The target is the transposase IS200 like protein from Salinivirgaceae.

Target sequence: MNIQTQSIYHIIFSTLNDENTLVKNGQRVLFKYIWEHLKNKNCELLRINGTANHLHLAVNISPIIPLDALIKDIKQSSTDFIGESHLFPTFAGWQDGYTAFTHSFKEKKELIDYIKKQEEYHQKSTFEEEISQLIKMHGLA

Starting nanobody, numbered sequentially along the chain: EVQLVESGGGVVQPGGSLRLSCVASRIDDDMLAVAWYRQTPGNQRDWLATIFLIDFAIYADSVKGRFTVSRDNAKNTVYLQMNSLRPEDTALYYCRDPFGKYWGQGTLVTVSS

Computed backbone of the complex, before any changes:
């Protein structure tokens, strides 16, 4: 029997100093790049969305890639892509660190729906409030 | 992968204008963004401008106010309108999809009196 895994992570990270550098018109180009990059790493990007200062990814990761290594690789490769394409002229890199939580298959649809609605969510809540709520929900605070 | 072909280069006098074209070779590609670059001998390619699908463009400081990018999605074509040309604008000009693997032949612009 081949290896069968379902390792769904909700991954969140922000721009350096949470600065609003990811202008809306360039976001879809960045999302396409990250999707292709993860596919080449045998990881399945279930959903990506974000705002001008942070990204949310739902990823079914490959069992042979450590989570920390994958996130560092996404950050490095996307930084290089942004610079080479001049996608975001004021982008200065990603903030160190990230937030990540596991999800069961049964939670997949709710996670994807949450990620789709980032613009709507942030009409009422800041990024800091969102992170605080997620940390509490997942038992870290 | 989109193949892009540059055209419209030529010789113009300082202060003149020229419009370059960037045409996609395959109709069914989704050009989310197209960027213009230029290169002088012995130097790296310099980024000039990028236009996004919704007709939004960003420019390098060196060409802001003189160059304008536009697109005609029905023709799969992006244009670079160059005004107030200077001798230092002499270069080989390229367009590229950010996901493109290869550079085209480019189109030569010469600005001389």
């Amino acid at each position: 029997m081949n290896i069968q895994t379902q390792s769904i992570y909700h991954i969140i990270f922000s721009t350096l100093n949470d600065e609003n550098t990811l202008v809306k018109n360039g976001q879809r180009v960045l999302f396409k790049y990250i999707w292709e990059h993860l596919k080449n790493k045998n990881c399945e990007l279930l959903r990506i969305n974000g705002t001008a200062n942070h990204l949310h990814l739902a990823v079914n990761i490959s069992p042979i890639i450590p989570l920390d290594a994958l996130i560092k690789d996404i950050k490095q490769s996307s930084t290089d892509f942004i610079g080479e394409s001049h996608l975001f002229p004021t982008f200065a890199g990603w903030q160190d660190g990230y937030t990540a939580f596991t999800h069961s298959f049964k939670e997949k649809k709710e996670l994807i729906d949450y990620i789709k609605k980032q613009e709507e969510y942030h009409q009422k809540s800041t990024f800091e409030e969102e992170i605080s709520q997620l940390i509490k929900m997942h038992g870290l605070a | 992968e989109v193949q892009l072909v540059e055209s419209g280069g030529g010789v113009v006098q300082p202060g003149g204008s020229l419009r370059l074209s960037c045409v996609a070779s395959r109709i069914d590609d989704d050009m989310l963004a197209v960027a213009w670059y230029r290169q002088t001998p012995g130097n790296q390619r310099d980024w000039l401008a990028t236009i996004f699908l919704i007709d939004f463009a960003i420019y390098a400081d060196s060409v802001k106010g003189r160059f304008t990018v536009s697109r005609d999605n029905a023709k799969n074509t992006v244009y670079l309108q160059m005004n107030s040309l200077r001798p230092e604008d002499t270069a080989l000009y390229y367009c590229r999809d950010p996901f493109g693997k290869y550079w085209g032949q480019g189109t030569l612009v010469t600005v001389s009196s």

The structures and binding changes described here are computed, not measured.

Consider Phe99Val in CDR3, which raises predicted affinity over the starting design. Phe99 lies against the target's Val29, Lys32, Tyr33 and Phe81; valine keeps only Phe81. The pose shifts, however, bringing the binder's Leu32 onto Tyr33 and Phe81, and its Ala33 onto Phe81, at the cost of some contacts elsewhere. The smaller side chain probably lets CDR1 settle onto this aromatic patch. This variant becomes the current lead.

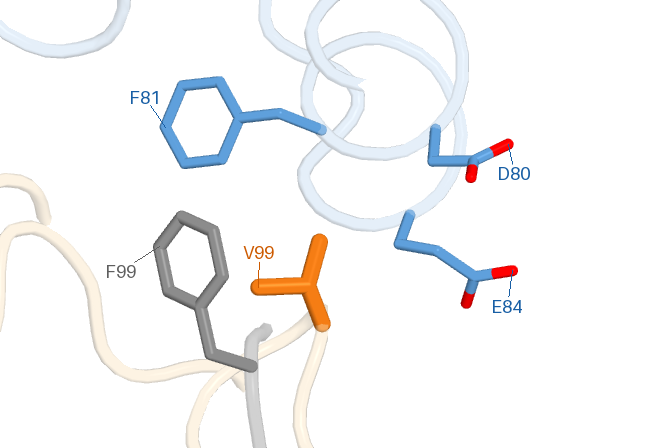
Phe99Val near the target's Asp80, Phe81 and Glu84, with the old binder laid onto the new pose, the old side chain gray, the new one orange and target residues blue. These views use one predicted model apiece and draw its polar contacts as dashes; only those that persist from model to model count as bonds in the text.

With Leu32Pro/Pro98Leu, modelled binding worsens relative to the current lead. Leu98 adds the target's Phe81 to the Glu84 and Ser85 contacts of proline. In CDR1, though, Pro32 retains only the target's Lys32, giving up Val29, Tyr33 and Phe81. That lost hydrophobic cover is the likelier cause, although the edits are not separated.

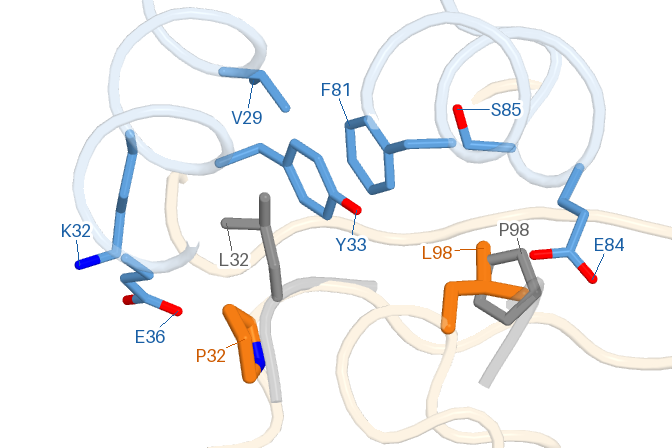
Leu32Pro/Pro98Leu with the target's Val29, Lys32, Tyr33, Glu36, Phe81, Glu84 and Ser85.

In terms of predicted binding, Phe52Met/Arg96Asn is far inferior to the current lead. Phe52, in CDR2, sits among the target's Val29, Phe81, Ser85 and Leu87, while Arg96 only grazes Glu84. The variant cannot be placed reliably, so there are no new contacts to read. I suspect the loss of a rigid ring at a central site, but Asn96 may contribute.

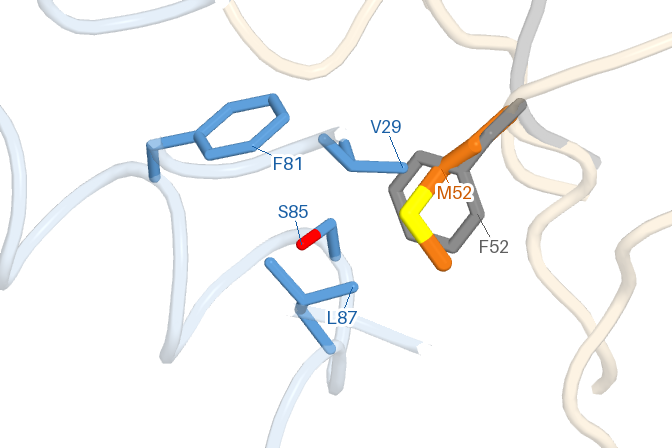
Phe52Met, laid onto the earlier pose, with the target's Val29, Phe81, Ser85 and Leu87.

Following Leu53Lys/Val99Phe, the target is expected to be bound less well than by the current lead. Leu53 brushes the target's Lys32, whereas lysine, carrying the same charge as that neighbour, makes no consistent contact. The restored Phe99 touches Asp80 and Phe81, but the binder's Ala33 loses Phe81. This fits the idea that bulk at 99 keeps CDR1 from seating, without clearing the lysine of blame.

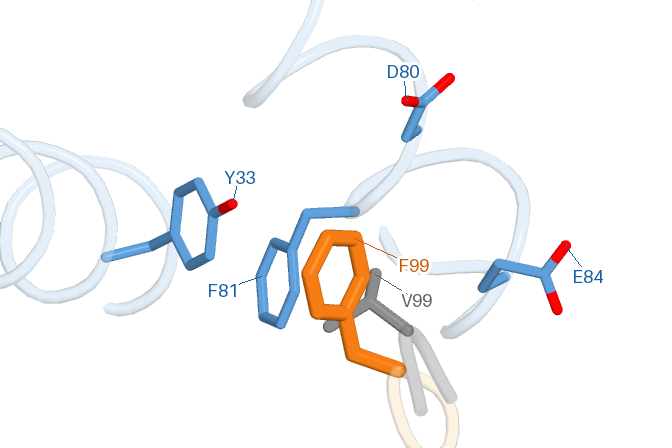
Val99Phe with the target's Tyr33, Asp80, Phe81 and Glu84.

Predicted affinity for Phe52Asp/Ile58Leu is severely compromised, and no dependable pose emerges. Aspartate would put a charge where Phe52 meets the largely nonpolar Val29, Phe81 and Leu87 of the target, which should be costly. Reshaping Ile58, which rests on His86 and Leu87, looks milder, but its share is unknown.

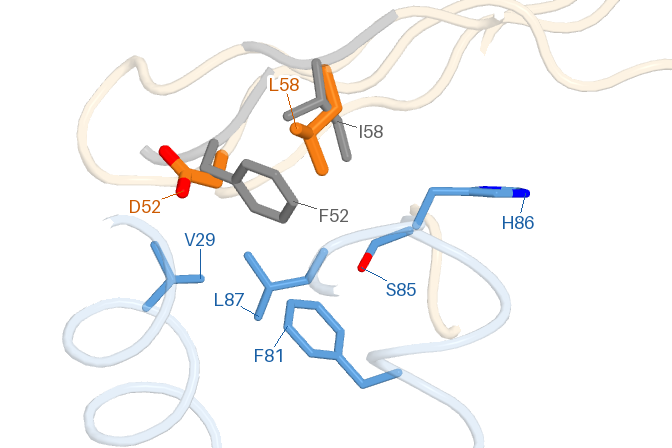
Phe52Asp/Ile58Leu, laid onto the earlier pose, with the target's Val29, Phe81, Ser85, His86 and Leu87.

Now take Asp30His/Pro98Tyr, which lowers computed affinity relative to the current lead. Locally both edits look reasonable: His30 removes a negative charge near the target's Glu36, and Tyr98 reaches Phe81 and hydrogen-bonds to the Glu84 backbone. But the binder's Phe52 and Val99 both lose Phe81, so the large ring may be displacing its neighbours from that residue.

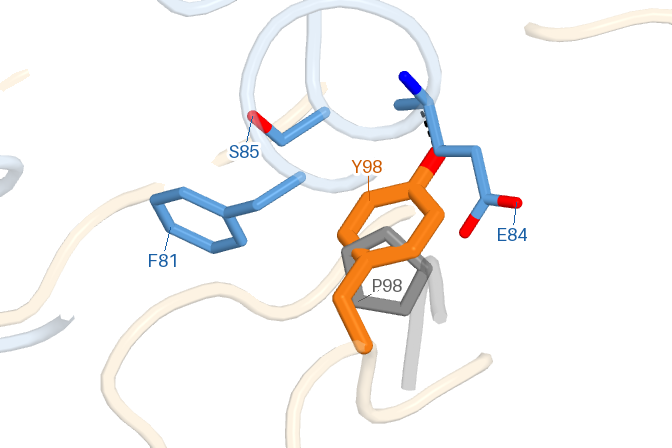
Pro98Tyr with the target's Phe81, Glu84 and Ser85.

With Pro98Gly alone, modelled binding worsens sharply, and the binder's position becomes uncertain. Proline rests against the target's Glu84 and Ser85 and restrains the CDR3 backbone. Glycine offers neither a side chain nor that restraint, so this position appears to need some substance. The current lead still carries only Phe99Val.

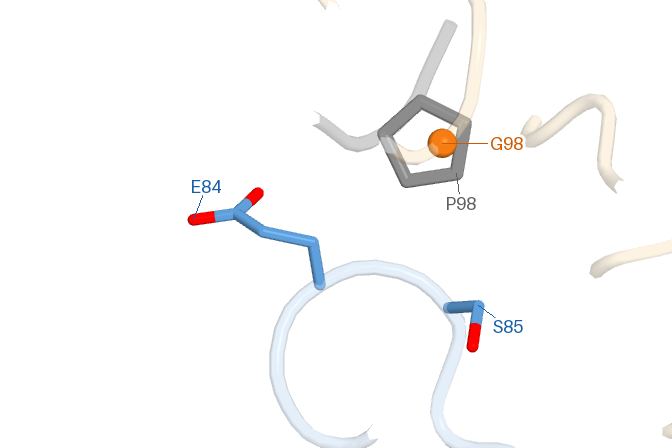
Pro98Gly with the target's Glu84 and Ser85.

Phe56Tyr, in CDR2, makes the binder superior to the current lead in predicted binding. The ring keeps the target's Asn25 and Leu87 and adds Gly26, while the binder's Ile54 gains Arg28. A hydroxyl plausibly suits this partly polar spot, though no new hydrogen bond appears. The edit is carried forward.

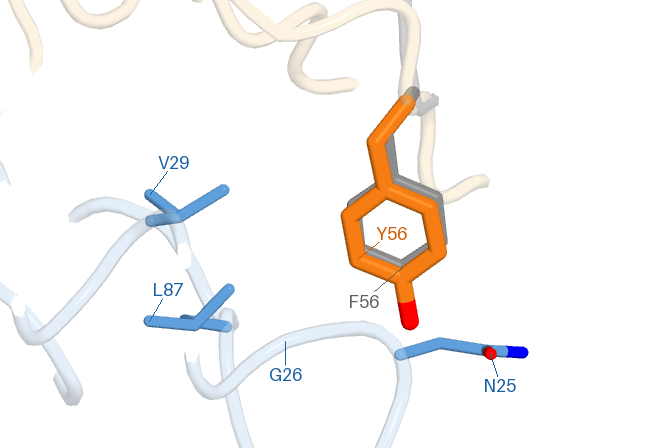
Phe56Tyr with the target's Asn25, Gly26, Val29 and Leu87.

After Leu53Phe/Pro98Val, the target is expected to be bound better still. Leu53 has no consistent partner in the current lead, but phenylalanine lies against the target's Val29 and Lys32. Val98 keeps Glu84 and Ser85 and adds Phe81. Nearby, the binder's Val99 gains Tyr33 and its Lys101 forms a salt bridge with Glu84, although Phe52 loses Phe81. Either edit could supply the gain, and both join the current lead.

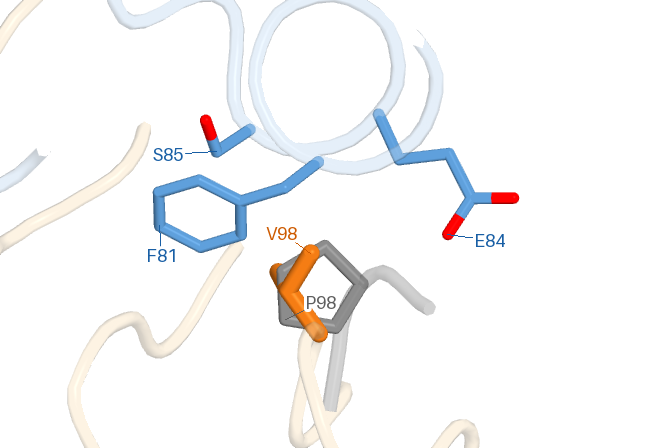
Pro98Val with the target's Phe81, Glu84 and Ser85.

For Phe52Trp/Val98Thr, predicted affinity is heavily compromised, with no trustworthy pose. Tryptophan may be too large for the space Phe52 occupies between the target's Val29, Ser85 and Leu87. Threonine keeps valine's shape but introduces a hydroxyl beside Phe81. Either could disrupt the interface.

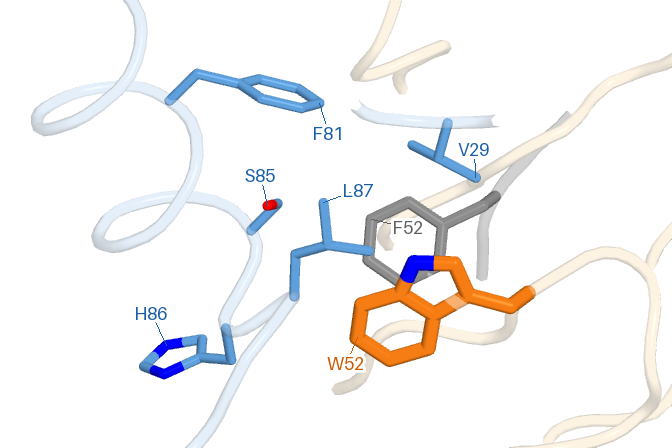
Phe52Trp with the target's Val29, Phe81, Ser85, His86 and Leu87.

Consider Phe52Ile/Ile54Thr, which lowers predicted affinity against the current lead. Isoleucine preserves the contacts of Phe52 and even adds the target's Phe81, but Thr54 loses the hold of Ile54 on Arg28 and Val29. The binder's Ile58 also slips from His86 and Pro89 onto Leu87, and its Leu32 leaves the target's Lys32. A branched hydrophobe at 52 seems able to support a pose, though perhaps a less favorable one.

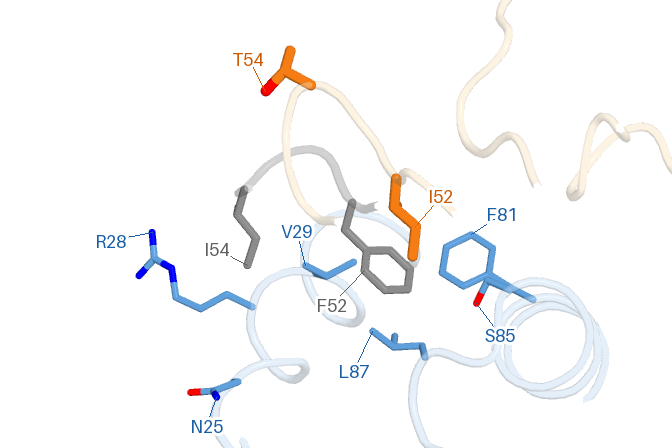
Phe52Ile/Ile54Thr with the target's Asn25, Arg28, Val29, Phe81, Ser85 and Leu87.

With Ile54Asn/Ile58Gln, modelled binding improves. Asn54 only skims the target's Asn25, Arg28 and Val29, so close hydrophobic contact at 54 appears dispensable. Gln58 gives up His86, keeps Pro89 and hydrogen-bonds to the backbone of Leu87, while the binder's Leu32 gains Val29. An amide suits the available backbone of a loop, making that bond an attractive explanation, though it is not tested alone. The pair enters the current lead.

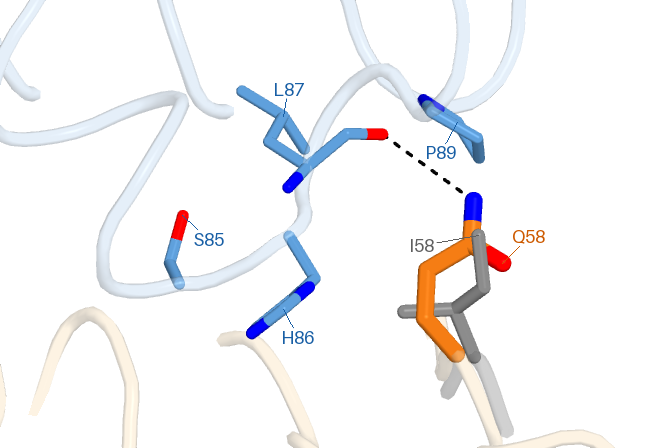
Ile58Gln with the target's Ser85, His86, Leu87 and Pro89.

In predicted binding, Ala33Ile is inferior to the current lead. Isoleucine touches the target's Phe81 just as alanine does, but CDR1 rearranges: the binder's Leu32 loses Val29, Lys32 and Tyr33, and its Met31 moves onto Lys32, Tyr33 and Glu36. The extra bulk apparently pushes Leu32 out of place, and methionine does not make up for it.

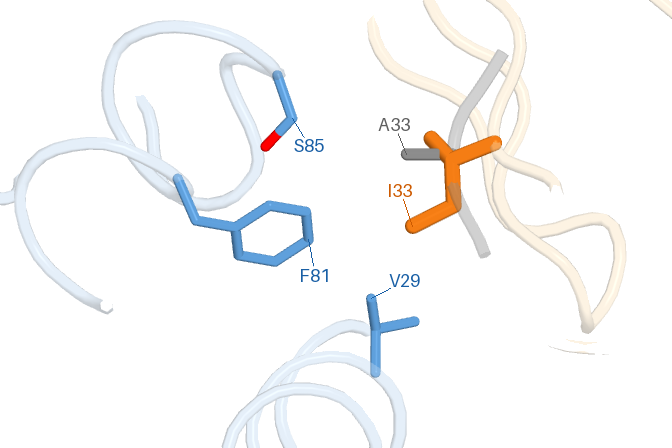
Ala33Ile with the target's Val29, Phe81 and Ser85.

Following Ala33Leu, the target is expected to be bound far more weakly than by the current lead. No reliable pose remains to inspect, but together with the isoleucine result this suggests that there is little room where alanine meets the target's Phe81.

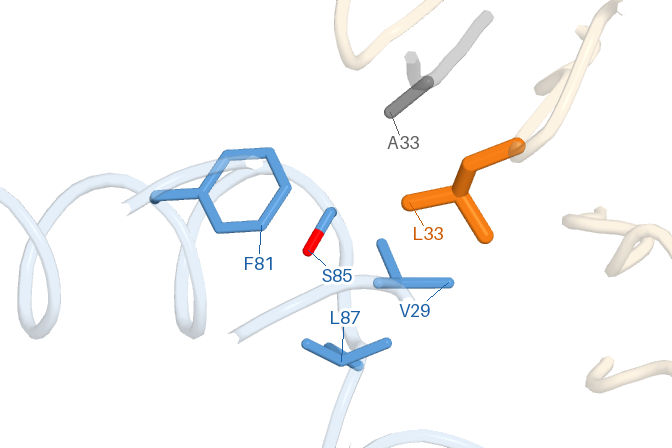
Ala33Leu with the target's Val29, Phe81, Ser85 and Leu87.

Predicted affinity for Phe53Val is essentially unaltered. The ring covers the target's Arg28, Val29 and Lys32, whereas valine just reaches Lys32, and the binder's Asn54 gains a hydrogen bond to the Asn25 backbone. Either that bond compensates or the ring contributes little, which would point to Val98 as the source of the earlier joint gain. The current lead keeps Phe53.

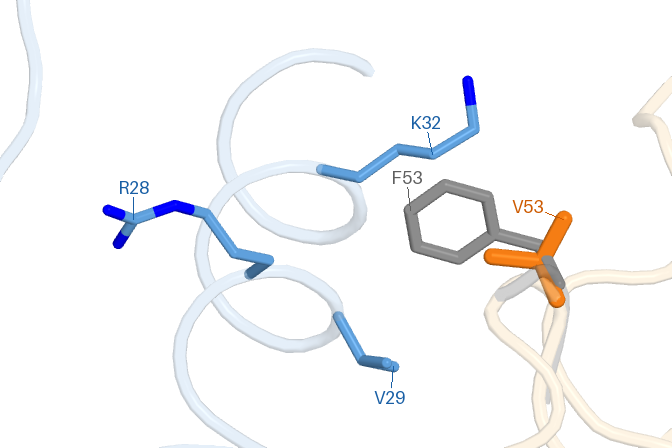
Phe53Val with the target's Arg28, Val29 and Lys32.

The best design overall is therefore Leu53Phe/Ile54Asn/Phe56Tyr/Ile58Gln/Pro98Val/Phe99Val, which is predicted to bind far better than the start, with a confidently modelled interface.

Final sequence: EVQLVESGGGVVQPGGSLRLSCVASRIDDDMLAVAWYRQTPGNQRDWLATIFFNDYAQYADSVKGRFTVSRDNAKNTVYLQMNSLRPEDTALYYCRDVVGKYWGQGTLVTVSS

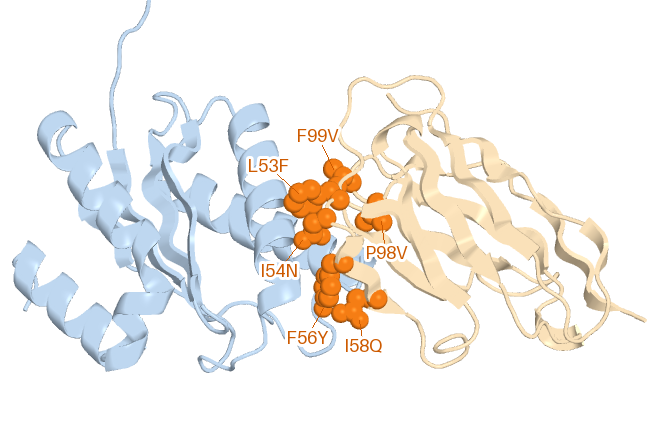
The final complex, with the target pale blue, the binder pale orange and side chains that differ from the start as orange spheres.

The predictions favor a binder that covers the target's Val29, Tyr33, Phe81 and Leu87 with closely fitted hydrophobic side chains. On the binder, that means leucine at 32, a small alanine at 33, phenylalanine at 52 and compact valines at 98 and 99. The evidence is cleanest for 33 and 99, since the preferences for Leu32, Phe52 and Val98 rest on paired edits.

Around this core, they favor polar groups: tyrosine at 56 beside the target's Asn25 and Gly26, and probably glutamine at 58 for the Leu87 backbone. In the final model the binder's Thr50 also hydrogen-bonds to the Ser85 backbone, and its Asp30 and Lys101 form salt bridges with the target's Lys32 and Glu84. Position 53 accepts phenylalanine or valine, and 54 accommodates asparagine. They argue against added bulk at 33, glycine at 98 and a large ring at 99, and more tentatively against proline at 32, tyrosine at 98, lysine at 53 and any of the replacements tried for Phe52.